The starting design is a 92-residue minibinder modelled against a DUF6998 domain-containing protein from Coriobacteriia. All structures and binding effects described here come from computation, and none is an experimental result.

Target sequence: MGEVDALSEIIRELYAIVKRLEEEYQDQERHFTLDGHLVGSIGEVYAAKRYGLKLFPSSHERHDGETLDGTRRLVQVKATQRNSVGISSEPEHLIVLRINENGEFEEVFNGPGNIVWALFEGKPLPKNGQYQVSVGKLAKLNEAVADGDRI

Starting design: SLLAKAANLDGLTPEERQQAAEELRQVLMQLAPQALREAKTPEEREAVRRNPQRAGLAVLLREEFGYSPEEAESYAANVEFEDPDEALMIYQ

Backbone model:
């Protein structure tokens, strides 16, 4: 609990700095949003603290970590500031987080990856290898996840 | 307009969702000509004509939501436009 709270405070401070840049320099017609790699890394560390994961090295394919609760469930984490995430492979378990303009994460999806991956059955592989799925559709799918299937 | 309220689909009645989806359809159809102008091959032009809502959505995502061309096409390819709730999910 305290580790998640401390990390959350760091993230909120970062977003406060970004917001200050946006406000103080709005007349320059530039945006100061964080890039996707940074948001993804922040989301992975946040998820590790919140959900009890051991993160693999960043080069690991398909999954970002595994649960520490003895089941060793493999988990992929997606974090976004936008209205969708890209998925390139079927994970065993999927956590999708959305971070708002104040640096606060909300859980969009927490469940078996096959529930989401089924959406792409029969669809051509995108040129960049990433199937985009909306936060809204993920949130609706999340309502159907059984509590016992969440981490 | 009802489209302006699409960020909260649960706060709309089914009839309001249907109307918001029709408003979005009109926006997407108005963007499809831009996709035709951008098409570089006869195959790309035919793809726009076959599904102008998909093409218009890809334009909308690039221009209003900051998506890369590849991200926009991937998103648009996976939308079932006959389902009003699915069409409106881009605002969630």
């Amino acid at each position: 609990m305290g580790e998640v709270d401390a990390l959350s405070e760091i993230i909120r401070e970062l977003y406060a700095i970004v917001k200050r840049l946006e406000e103080e320099y709005q007349d320059q017609e530039r945006h100061f949003t964080l890039d996707g790699h940074l948001v993804g890394s922040i989301g992975e560390v946040y998820a590790a603290k919140r959900y009890g994961l051991k993160l693999f090295p960043s080069s690991h394919e398909r999954h970002d970590g595994e649960t520490l609760d003895g089941t060793r469930r493999l988990v992929q984490v997606k974090a976004t500031q936008r209205n969708s995430v890209g998925i390139s492979s079927e994970p065993e378990h999927l956590i999708v987080l959305r971070i708002n303009e104040n640096g606060e994460f909300e859980e969009v999806f927490n469940g078996p990856g096959n529930i989401v991956w089924a959406l792409f059955e029969g669809k051509p592989l995108p040129k960049n290898g990433q199937y985009q799925v909306s936060v809204g559709k993920l949130a609706k799918l999340n309502e159907a996840v059984a509590d016992g299937d969440r981490i | 307009s009802l489209l302006a309220k699409a960020a909260n689909l649960d706060g709309l009645t089914p009839e309001e969702r249907q109307q918001a989806a029709e408003e979005l359809r009109q926006v997407l159809m108005q963007l499809a000509p831009q996709a035709l102008r951008e098409a570089k091959t006869p195959e790309e032009r035919e793809a726009v004509r076959r599904n102008p809502q998909r093409a218009g959505l890809a334009v909308l995502l690039r221009e209003e939501f900051g998506y890369s061309p590849e991200e926009a096409e991937s998103y648009a390819a996976n939308v079932e436009f006959e389902d009003p709730d699915e069409a409106l999910m881009i605002y969630q």

The binder rests mainly on its fifth and sixth helices. Helix 5 and the loop before it lie across the target's Ser84, Gln132 and Ser134, all in strands, and reach neighboring loops that carry Arg82, Lys123, Pro126 and Asn128. Helix 6 meets a target helix bearing Gly136, Lys137 and Lys140.

What happens when E71R reverses a charge in helix 5? The mutation is predicted to be severely damaging. Binder Glu71 forms a salt bridge with the target's Arg82 and lies against its Gln132, whereas the mutant has no reliable pose. Setting one arginine opposite another probably replaces attraction with repulsion.

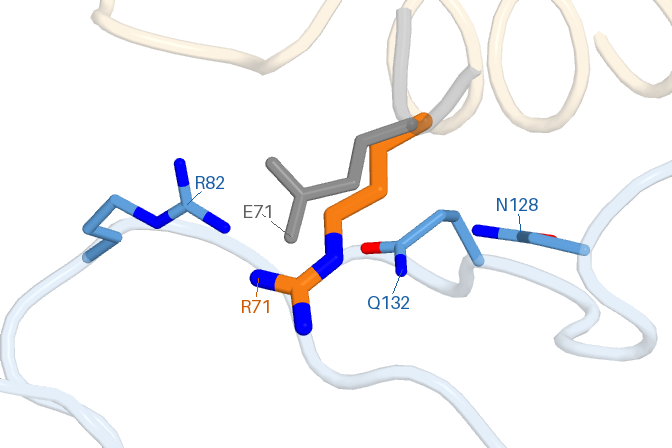
E71R near target Arg82, Asn128 and Gln132, with the old side chain gray, the new one orange and target residues blue. Dashes in these pictures mark polar contacts in a single prediction; the text counts only contacts that most of the models share.

How does F65T fare in helix 4? It ranks far worse, with no dependable placement on the target. Phe65 only grazes target Arg82 and Asn83, so its contacts explain little. The ring may instead support the binder's own fold.

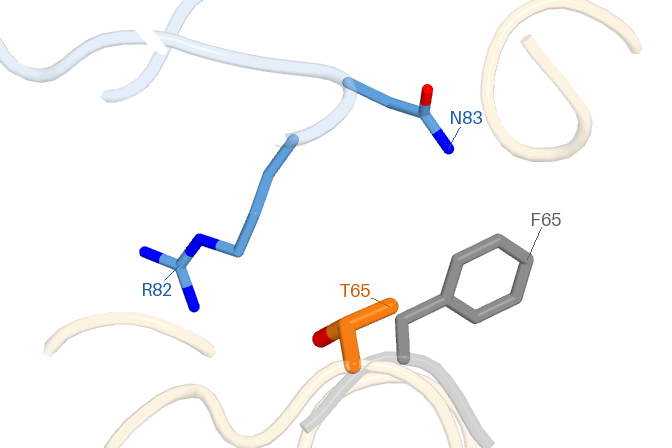
F65T beside target Arg82 and Asn83.

What if F65H is paired with the loop mutation E80K? The pair is predicted to be very damaging, and the docking becomes uncertain. Histidine keeps a ring at 65 but is more polar, while Glu80 has no steady target contact to lose. Their effects cannot be separated.

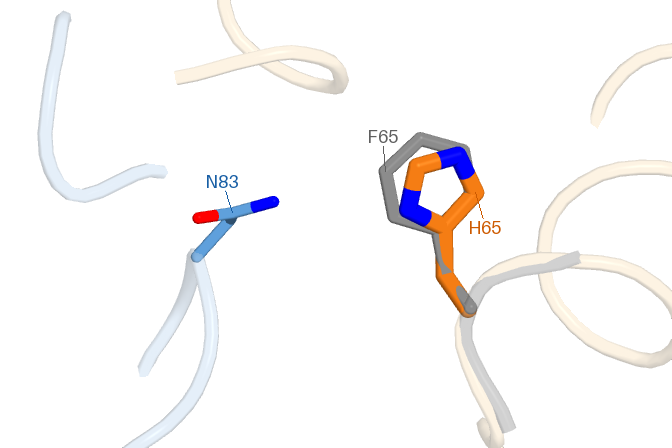
F65H beside target Asn83.

Does Q92T, at the binder's C-terminus, change anything? It ranks about level with the incumbent, which stays. Glutamine and threonine both hydrogen-bond to target Arg98 through their backbone, which probably explains why the side chain matters little.

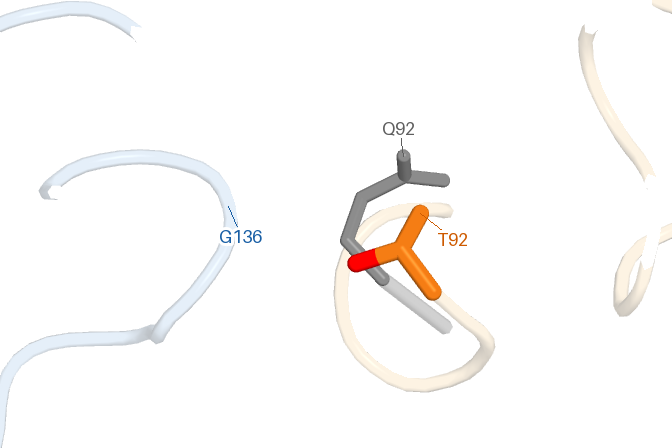
Q92T near target Gly136.

What does a large aromatic side chain do in E71W? This mutant ranks much worse and finds no convincing pose. Tryptophan cannot replace the salt bridge to target Arg82, and its bulk may crowd the nearby strands.

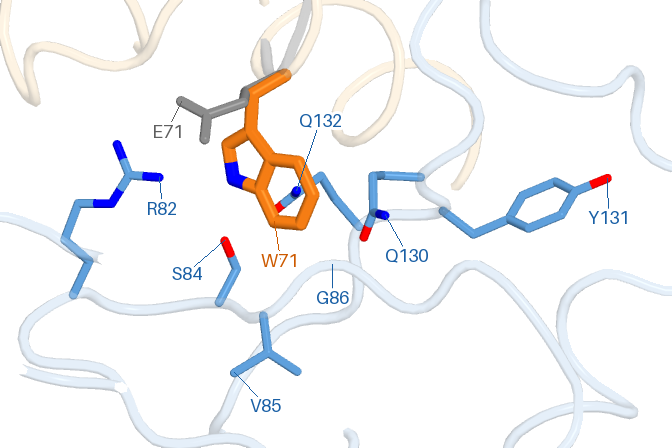
E71W among target Arg82, Ser84, Tyr131 and Gln132.

How does Y67E affect the loop before helix 5? It is predicted to be highly damaging. Tyr67 rests against target Arg82 and Ser84 and hydrogen-bonds to the serine. Glutamate might seem a natural partner for arginine, but no trustworthy pose emerges, suggesting that the ring's shape and reach matter here.

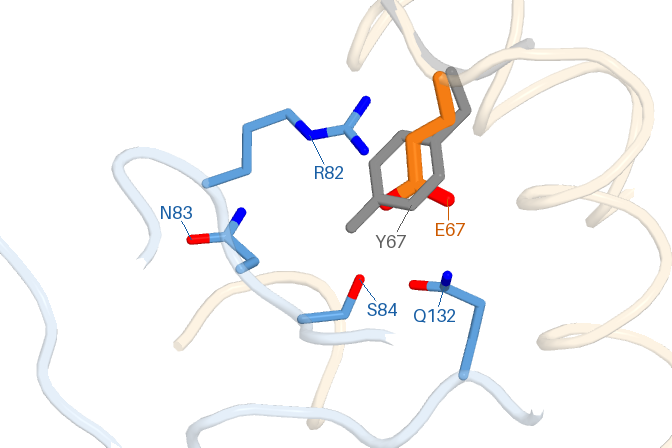
Y67E with target Arg82, Asn83, Ser84 and Gln132.

And an acid in helix 4, F65E? It ranks worse, though by less than F65T, and again the placement is uncertain. Phenylalanine's light touch on target Arg82 and Asn83 hardly accounts for this. Every replacement tried here is more polar, which fits a structural role for the hydrophobic ring.

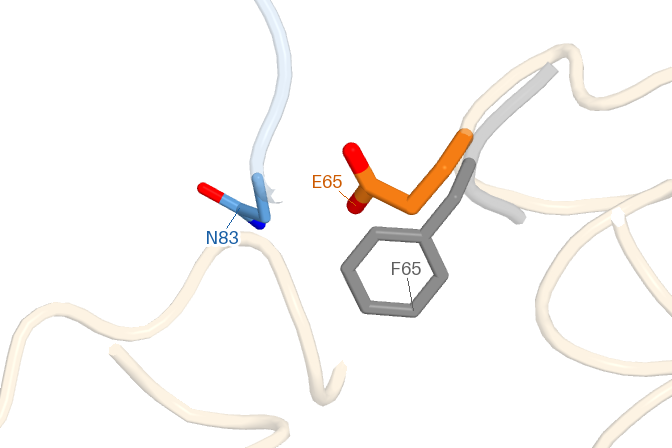
F65E beside target Asn83.

What comes of M89D in helix 6? The mutation is predicted to be advantageous, and this mutant becomes the incumbent. Met89 lies against target Gly136, Lys137 and Lys140. Asp89 keeps the contact with Gly136, settles against Ser134 and hydrogen-bonds to that serine. A short acid probably suits this polar, lysine-rich patch better than a long hydrophobic chain.

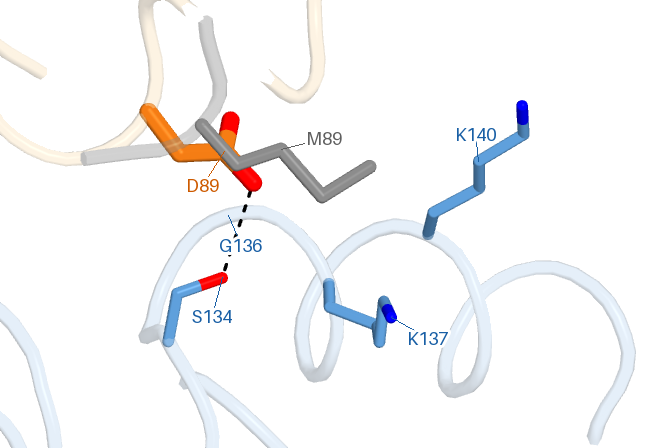
M89D with target Ser134, Gly136, Lys137 and Lys140.

How do E71Y and N78I fare together in helix 5? They rank far worse than the incumbent, with no credible pose. Tyrosine gives up the charge pairing with target Arg82. In the incumbent, Asn78 hydrogen-bonds to target Lys123, to the backbone of Gln132 and, through its own backbone, to Lys137. Isoleucine has no polar side chain to offer, but its share of the loss is unknown.

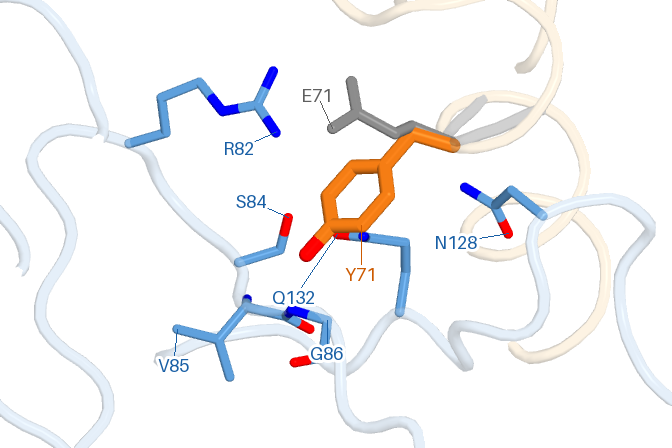
E71Y among target Arg82, Ser84, Asn128 and Gln132.

What about E71L on its own? It is predicted to be strongly damaging, leaving the binder without a settled position. Leucine is near glutamate in size and could in principle lie against target Gln132, so the missing charge opposite Arg82 is a likelier cause than bulk.

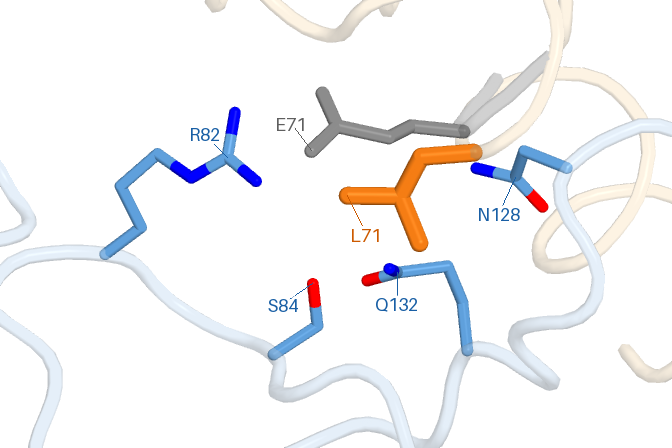
E71L with target Arg82, Ser84, Asn128 and Gln132.

Does the neighboring E70V behave the same way? It is predicted to be tolerated, with essentially no change in rank, and is not carried forward. Glu70 leans on target Asn128 without forming a salt bridge. Valine keeps that contact and also touches Lys127, so the charge appears dispensable.

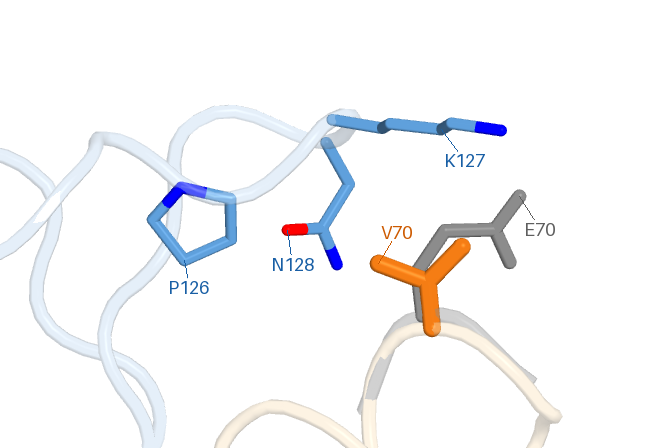
E70V beside target Pro126, Lys127 and Asn128.

What happens when S74A in helix 5 accompanies E86D in helix 6? The double mutant ranks better and becomes the incumbent. Ala74 still sits against target Pro126 and Gln132, but lacks serine's hydrogen bonds to the backbone of Gln130 and Gln132. The shorter Asp86 keeps the salt bridge to target Lys137 while losing the packing against it.

Elsewhere, binder Gln92 gains contact with target Gly136, Glu71 leaves Gln132, and Asn78 loses its hydrogen bonds to Lys123 and the Gln132 backbone. These mostly lost contacts do not explain the gain. Alanine's preference for helices may help, but neither mutation can be credited alone.

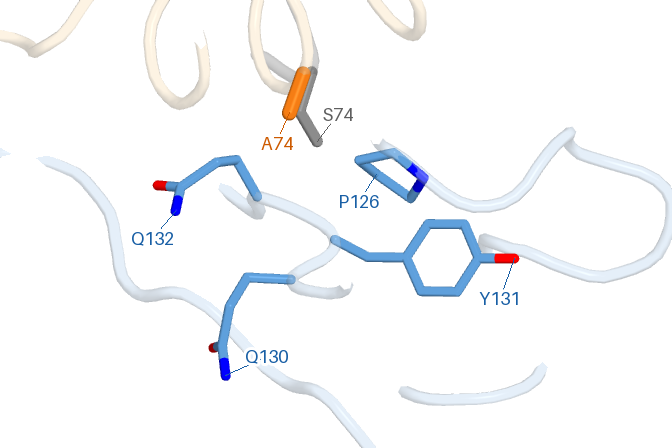
S74A with target Pro126, Gln130, Tyr131 and Gln132.

What does the charge reversal E64K do in helix 4? It is predicted to be advantageous and joins the incumbent. Neither glutamate nor lysine makes steady contact with the target here, so the interface offers no explanation. An effect on the binder's own charge balance is one possibility.

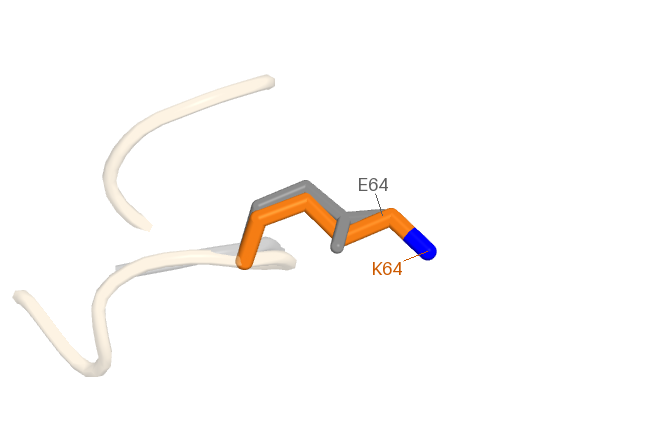
E64K, with no target residue close enough to be drawn.

How does lysine fare in the loop, as Y67K? The mutant ranks far worse and cannot be placed with confidence. It gives up the ring against target Arg82 and tyrosine's hydrogen bond to Ser84. Since both charges do badly here, losing tyrosine itself is probably the shared problem.

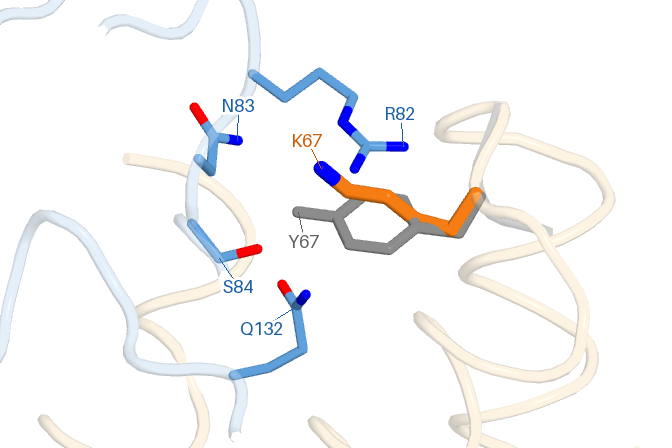
Y67K with target Arg82, Asn83, Ser84 and Gln132.

What of a small polar side chain, E71S? Heavy damage is predicted, and no reliable pose remains. In this incumbent, Glu71's contact is the salt bridge to target Arg82. Serine is unlikely to crowd anything, so the lost negative charge is the simplest explanation for all the results at 71.

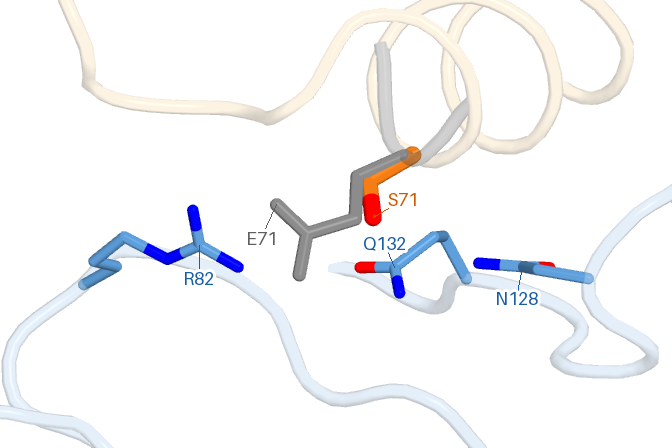
E71S near target Arg82, Asn128 and Gln132.

What follows from Y75P within helix 5? It ranks much worse, and the binding mode becomes unclear. Tyr75 spreads across target Ser84, Gln132 and Ser134. Proline removes that broad surface and also tends to break helices, and either could be responsible.

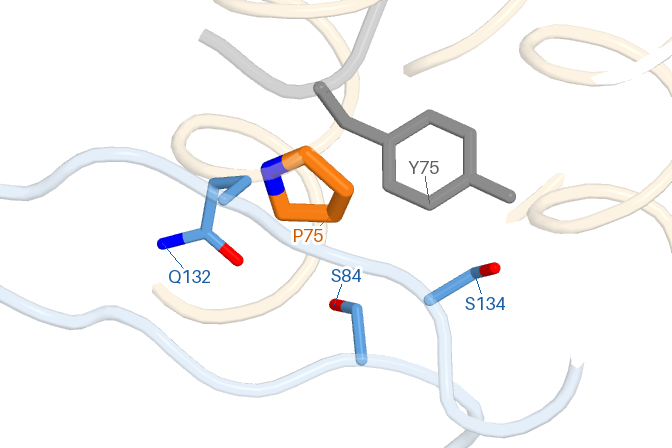
Y75P with target Ser84, Gln132 and Ser134.

And a larger hydrophobic side chain, A74L? It is predicted to be severely damaging, with no dependable docking. Ala74 nestles against target Pro126 and Gln132. Serine also fits there, so leucine is probably too large for the space.

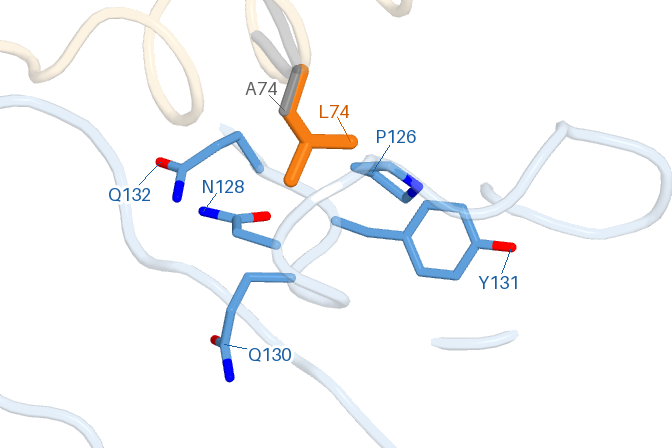
A74L among target Pro126, Asn128, Gln130, Tyr131 and Gln132.

The best design overall carries E64K, S74A, E86D and M89D. It ranks far better than the starting design, and its interface is predicted with confidence.

Final design: SLLAKAANLDGLTPEERQQAAEELRQVLMQLAPQALREAKTPEEREAVRRNPQRAGLAVLLREKFGYSPEEAEAYAANVEFEDPDDALDIYQ

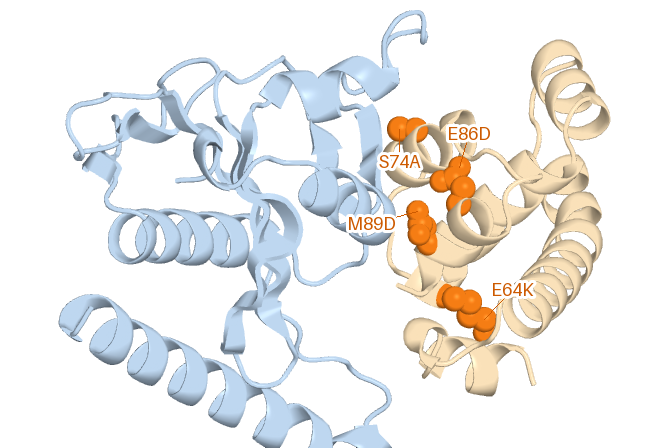
The final complex, with the target pale blue, the binder pale orange and the side chains that differ from the start as orange spheres.

For this target, the predictions favor a binder that holds Arg82 with a glutamate at 71 and a tyrosine at 67, the latter also hydrogen-bonding to Ser84. They favor a small residue at 74 against target Pro126 and Gln132, and keeping Tyr75 across the strands. On helix 6, the best design presents acids: Asp85 pairs with target Lys140, Asp86 with Lys137, and Asp89 hydrogen-bonds to Ser134 and the Lys137 backbone. Binder residues 66, 90 and 92 add backbone hydrogen bonds to target Arg82, Asn83 and Arg98, respectively.

Positions 70 and 92 appear to allow some variation, and lysine is preferred to glutamate at 64 for reasons the contacts do not reveal. The predictions argue against removing the negative charge at 71, putting a charged residue at 67, adding bulk at 74, placing proline at 75, or trading Phe65 for a polar side chain, however lightly it touches the target.